# Designing an antibody against a Pyrinomonadaceae carrier domain

Our target is a carrier domain-containing protein from a Pyrinomonadaceae bacterium, possibly just one domain of it. The site we will look at is mostly helical, with acidic side chains alongside nonpolar ones.

Target sequence: MGLDIVELFMAFEERFGIEIPDKDASELYTPRRVTDYVWNKVASEGMTREQVAAIVREVIIEERGITDFSDDSHFVDDMNMD

Our starting antibody Fv: VH: QVQLVQSGAEVKKPGSSVKVSCKASGGSISVKTISWVRQAPGQGLEWMGWILSLLDNENYAQKFQGRVIITADESSNTAYMELNSLKSEDTAVYYCAKIRGLQIIGGRITTPGYMAIWGQGTMVTVSS VL: DIVLTQTPLSLPVSLGDQASISCRSSQSVLHSNGNNYLHWYLQKPGQSPKLLIYKASNRFSGVPDRFSGSGSGTDFTLKISRVEAEDLGVYFCSQSLRPSGITFGAGTKLELK

Every structure and binding effect here is a model's prediction, and experiments might say otherwise. H: and L: mark the antibody's heavy and light chains, each numbered sequentially, and target residues have no prefix.

The site comprises helical residues E14, R15, F16, E45, Q51, A54, I55, E58 and E62, plus G17, M47 and G65 in loops. The starting design is our current lead until a variant improves on it.

## H:L54M

We begin in CDR-H2, where H:L54 rests against A54. The predicted effect of methionine is neutral, so the lead stands. It also reaches I55 and E58, but its flexibility may offset those extra contacts.

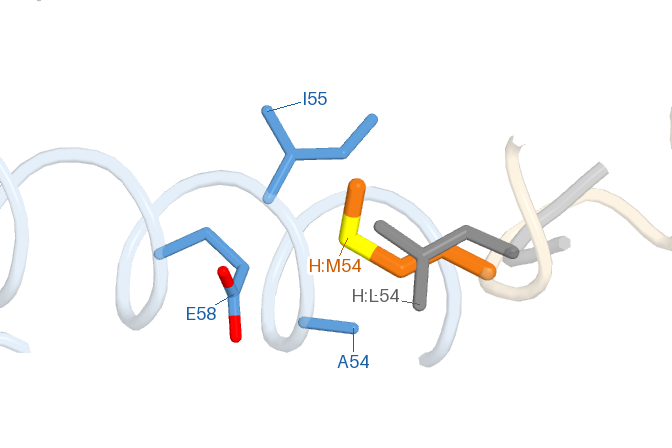
H:L54M beside A54, I55 and E58, with the old side chain gray, the new one orange and target residues blue. In every panel, a dashed line is a polar contact in that particular model; some don't hold up in repeat predictions, and the text doesn't count them.

## H:Q103Y

In CDR-H3, H:Q103 hydrogen-bonds to the backbone of E14. Tyrosine here is computed to be strongly unfavorable. No reliable binding pose emerges, perhaps because a rigid ring cannot reproduce glutamine's bond.

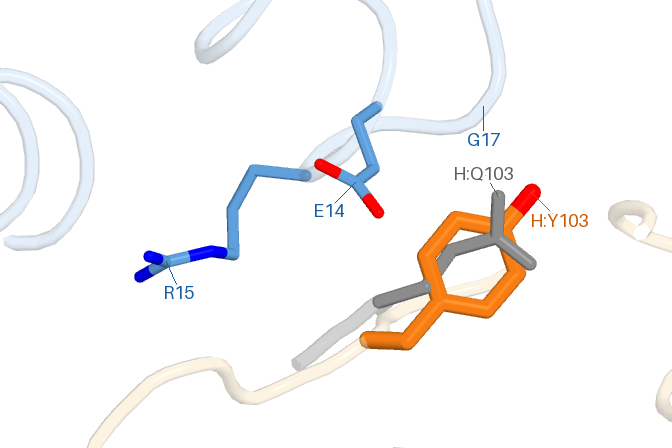
H:Q103Y with E14, R15 and G17.

## H:S30T

H:S30, in CDR-H1, hydrogen-bonds to E58. Threonine is computed to make little difference, and we keep serine. The bond survives and some packing against E58 appears, suggesting that either hydroxyl will serve.

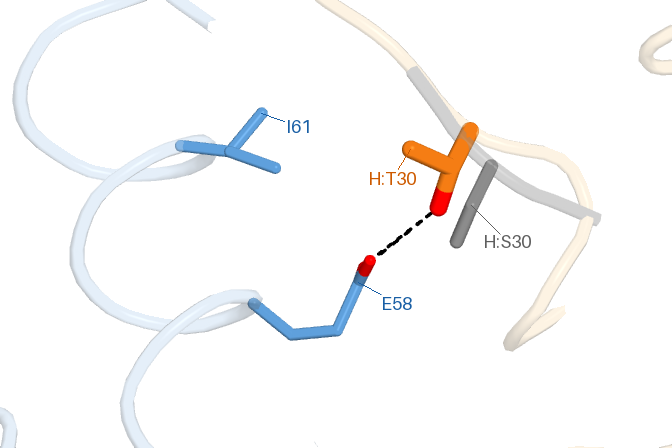
H:S30T near E58 and I61.

## H:Q103G

Now we remove the H:Q103 side chain that bonds to E14. The predicted effect is strongly negative. The antibody's placement becomes uncertain, plausibly because the loop loses an anchor.

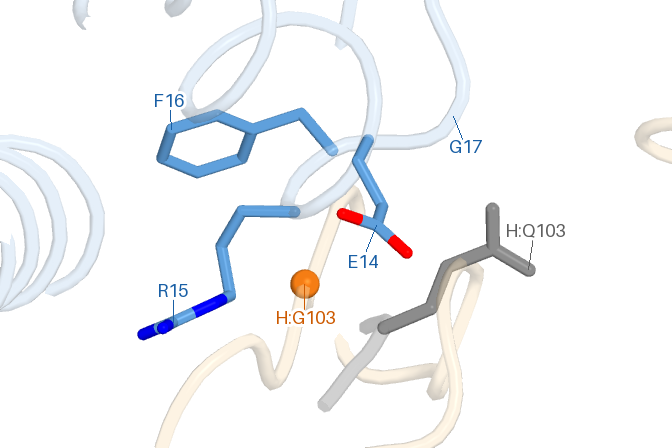
H:Q103G laid onto the earlier design's pose, with E14, R15, F16 and G17.

## H:I104T

H:I104 in CDR-H3 lies against R15 and I55, and shares a backbone-to-backbone hydrogen bond with R15. Threonine is computed to be highly unfavorable. We get no dependable pose; a smaller, polar side chain probably fills this space poorly.

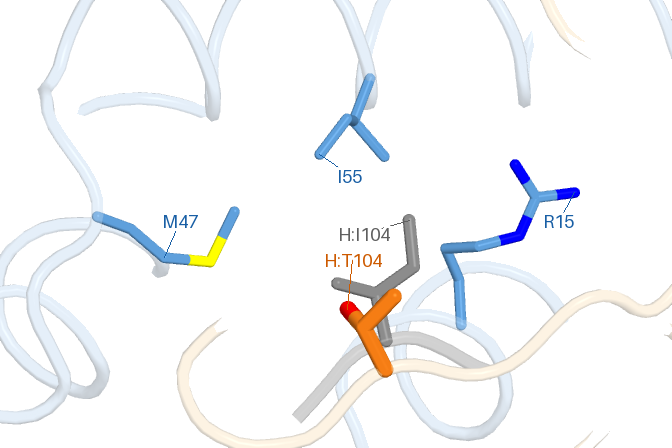
H:I104T laid onto the earlier design's pose, with R15, M47 and I55.

## H:I29F

H:I29, in CDR-H1, makes no steady contact with the target. For phenylalanine, the predicted effect is negative. The pose is uncertain and contacts offer no explanation, though the ring might disturb the loop's shape.

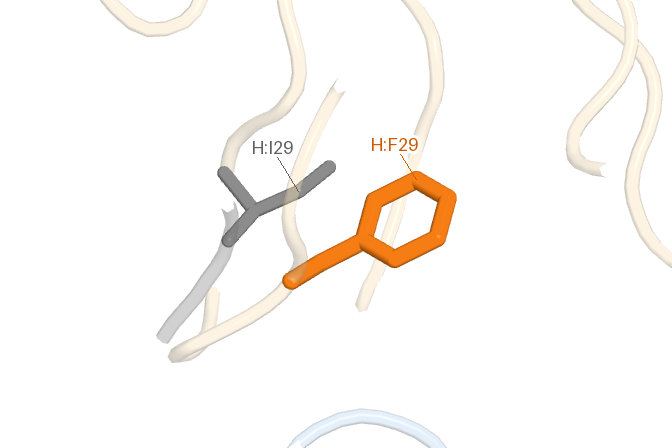
H:I29F, with no target residue close enough to draw.

## H:R100G

H:R100 in CDR-H3 leans against E62. Glycine is computed to be very unfavorable. The complex has no well-defined arrangement, and I suspect this acidic patch needs arginine's reach, its positive charge, or both.

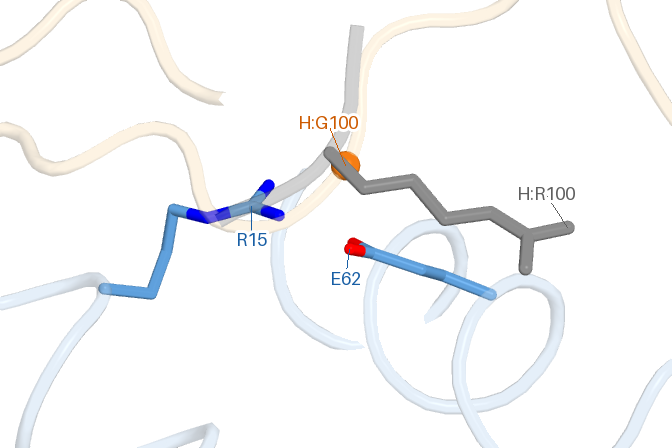
H:R100G with R15 and E62.

## H:L52F

Back in CDR-H2, H:L52 has no consistent target contact. With phenylalanine the predicted effect is positive, and this variant becomes the current lead. The ring reaches I55, while H:L54 gains contact with E58. Covering more of this helix may account for the improvement.

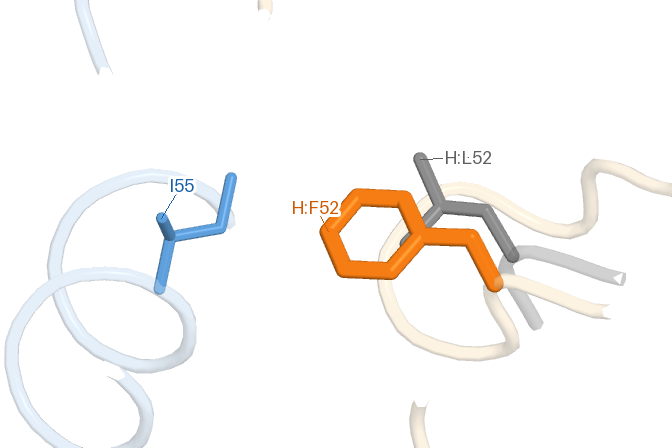
H:L52F beside I55.

## H:Q103G with H:F52 in place

In the current lead, H:Q103 still bonds to the backbone of E14. Glycine is computed to be unfavorable, though less severely than before. It only grazes E14 and R15, while L:Y37 gains a hydrogen bond to E14 and L:K55 presses against that residue. The light chain seems to compensate only partly.

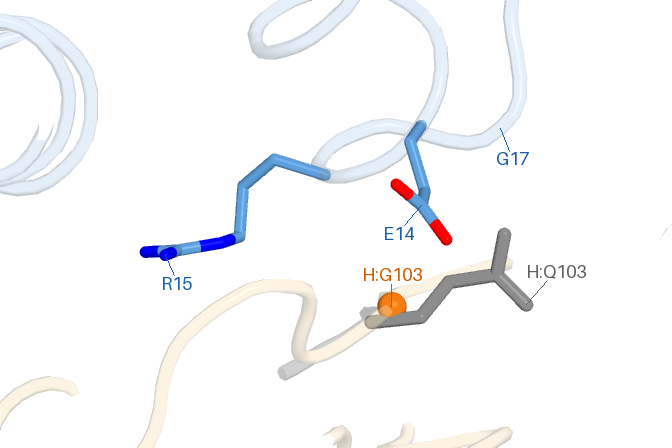
H:Q103G with E14, R15 and G17.

## H:L55S

H:L55 in CDR-H2 now sits against Q51 and I55. Serine has a strongly negative predicted effect. No trustworthy pose remains, probably because a short, polar side chain cannot supply leucine's close nonpolar fit.

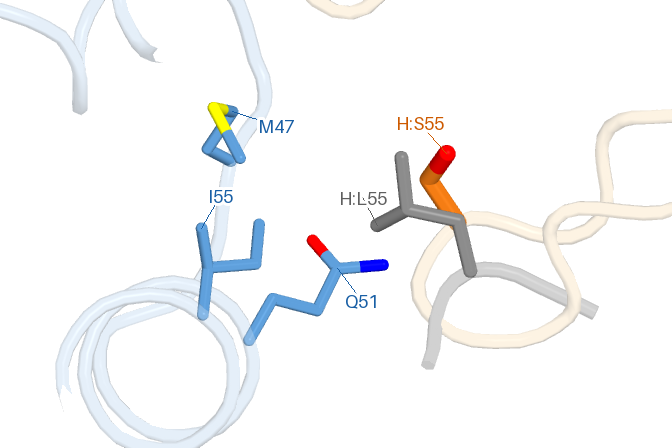
H:L55S near M47, Q51 and I55.

## H:L102G

H:L102 in CDR-H3 hydrogen-bonds to R15 through its backbone. Glycine is computed to be favorable, so the current lead becomes H:L52F/L102G.

The backbone bond persists, H:G101 adds another to R15, and L:N35 and L:Y37 both hydrogen-bond to E14. In exchange, H:S28 leaves G65, H:L54 leaves E58, and H:R100 loses a salt bridge with E63. Glycine's freedom may let the loop settle better around E14 and R15.

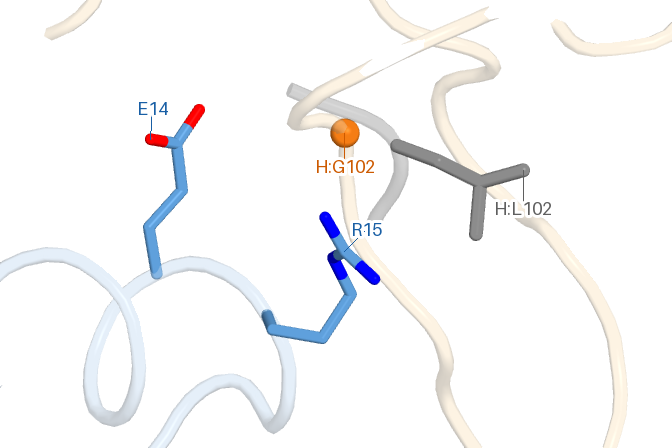
H:L102G with E14 and R15.

## H:R100V

We return to H:R100, still lying against E62. The predicted effect of valine is strongly negative. As with glycine, the pose is unresolved, suggesting that a short nonpolar group cannot replace a long, charged one here.

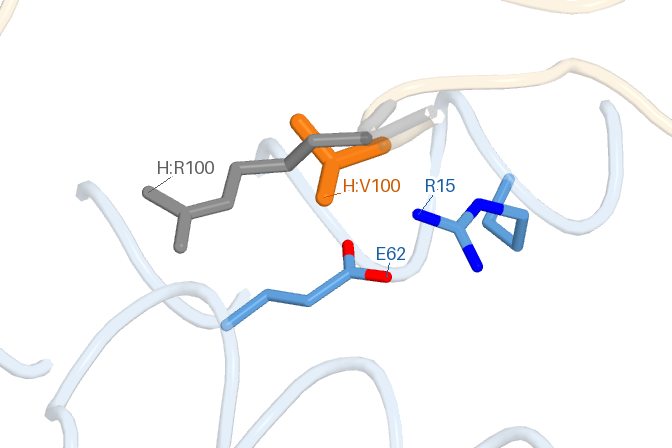
H:R100V laid onto the earlier design's pose, with R15 and E62.

## H:G101I

Next door, H:G101 makes backbone hydrogen bonds to R15 and E62. Isoleucine is computed to be strongly favorable, and it joins the current lead. It gives up the E62 bond but keeps the one to R15 and adds packing against that residue. Arginine has a nonpolar stretch that suits isoleucine, and the branched side chain may also steady the loop.

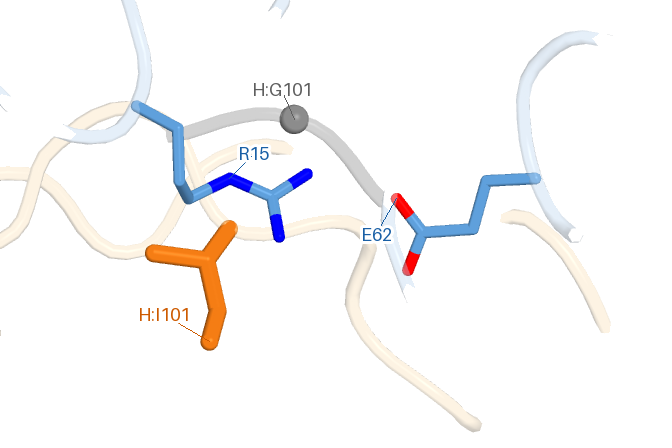
H:G101I with R15 and E62.

## H:L54F

H:L54 now touches Q51, A54 and I55, and its backbone hydrogen-bonds to Q51. For phenylalanine, the predicted effect is negative. The ring still meets Q51 and A54, but the hydrogen bond and the I55 contact disappear. It probably fits this helix less well than an aliphatic side chain.

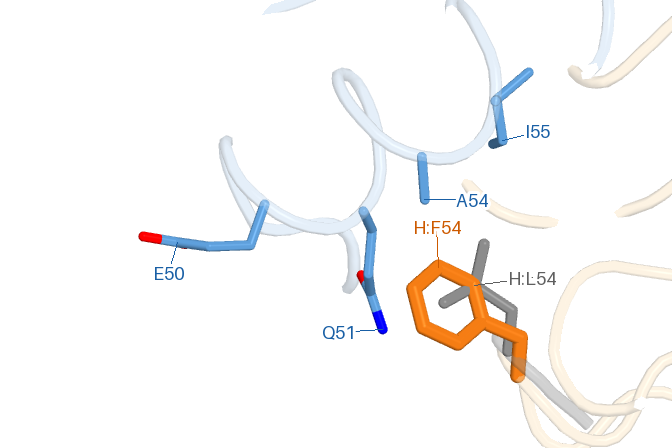
H:L54F with E50, Q51, A54 and I55.

## H:L55W

In the current lead, H:L55 rests on Q51. Tryptophan is computed to be highly unfavorable. Notice that it touches more: M47, Q51 and I55, with a hydrogen bond to Q51. But H:L54 loses its own Q51 bond and its I55 contact, so the bulky ring may displace its neighbor.

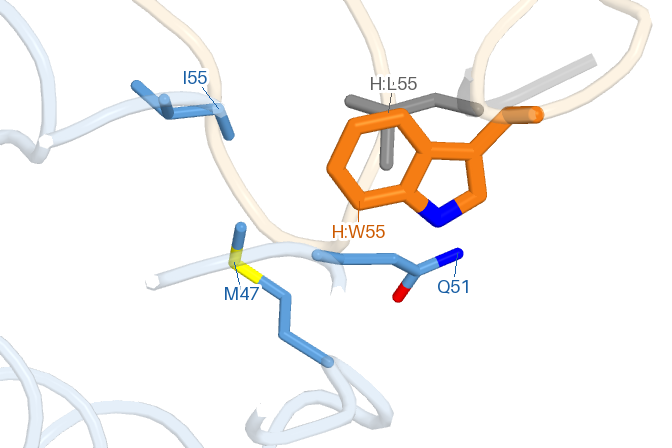
H:L55W with M47, Q51 and I55.

## H:F52S

H:F52 by now only brushes I55. With serine, the predicted effect is about neutral, and we keep phenylalanine. Serine makes no steady contact, and H:L55 loses its contact with Q51. The ring apparently matters less after the CDR-H3 changes.

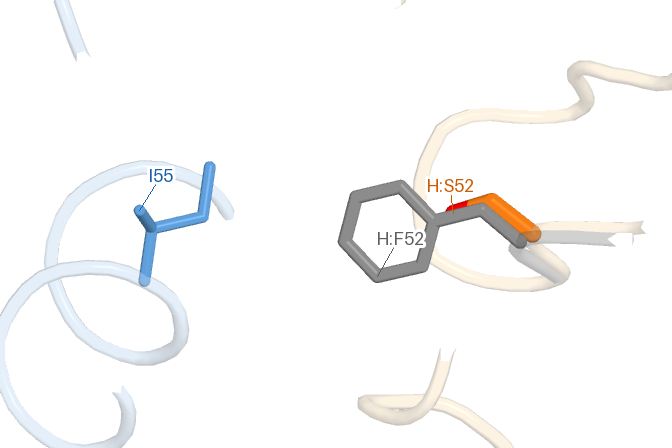
H:F52S near I55.

## H:L52F/G101I/L102G

Our best design carries these three changes, and their combined predicted effect over the start is strongly positive, with a confidently modelled interface.

Final sequence: VH: QVQLVQSGAEVKKPGSSVKVSCKASGGSISVKTISWVRQAPGQGLEWMGWIFSLLDNENYAQKFQGRVIITADESSNTAYMELNSLKSEDTAVYYCAKIRIGQIIGGRITTPGYMAIWGQGTMVTVSS VL: DIVLTQTPLSLPVSLGDQASISCRSSQSVLHSNGNNYLHWYLQKPGQSPKLLIYKASNRFSGVPDRFSGSGSGTDFTLKISRVEAEDLGVYFCSQSLRPSGITFGAGTKLELK

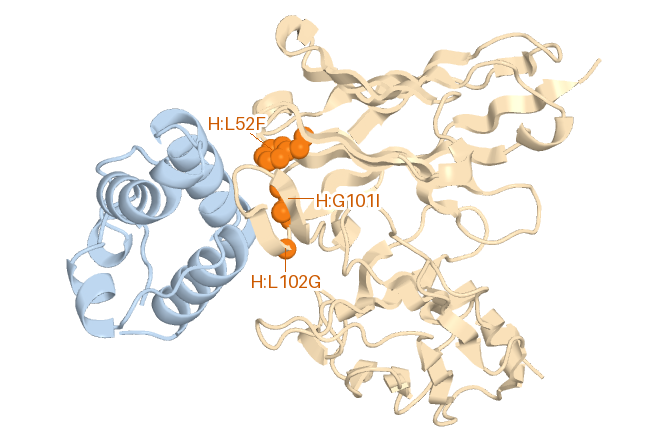
The final complex, with the target pale blue, the binder pale orange and side chains that differ from the start as orange spheres.

So what does this target want? The predictions favor a CDR-H3 whose backbone bonds to R15, with isoleucines at H:101 and H:104 against that arginine and H:I104 also reaching M47 and I55. Between them, they favor glycine at H:102 and glutamine at H:103, which bonds to the backbone of E14.

They also favor a long, basic side chain at H:100, beside E62. Around it, the modelled interface has H:K98 forming salt bridges with E58 and E62, the H:G106 backbone bonding to E45, and L:Y37 and L:K55 holding E14, although those positions are untested.

Along Q51, A54 and I55, the predictions favor medium-sized aliphatic side chains, with leucine suiting both H:54 and H:55. H:52 looks forgiving in the final design. They argue against aromatic rings at H:29, H:54, H:55 and H:103, small polar residues at H:55 and H:104, and shortening H:R100 or H:Q103.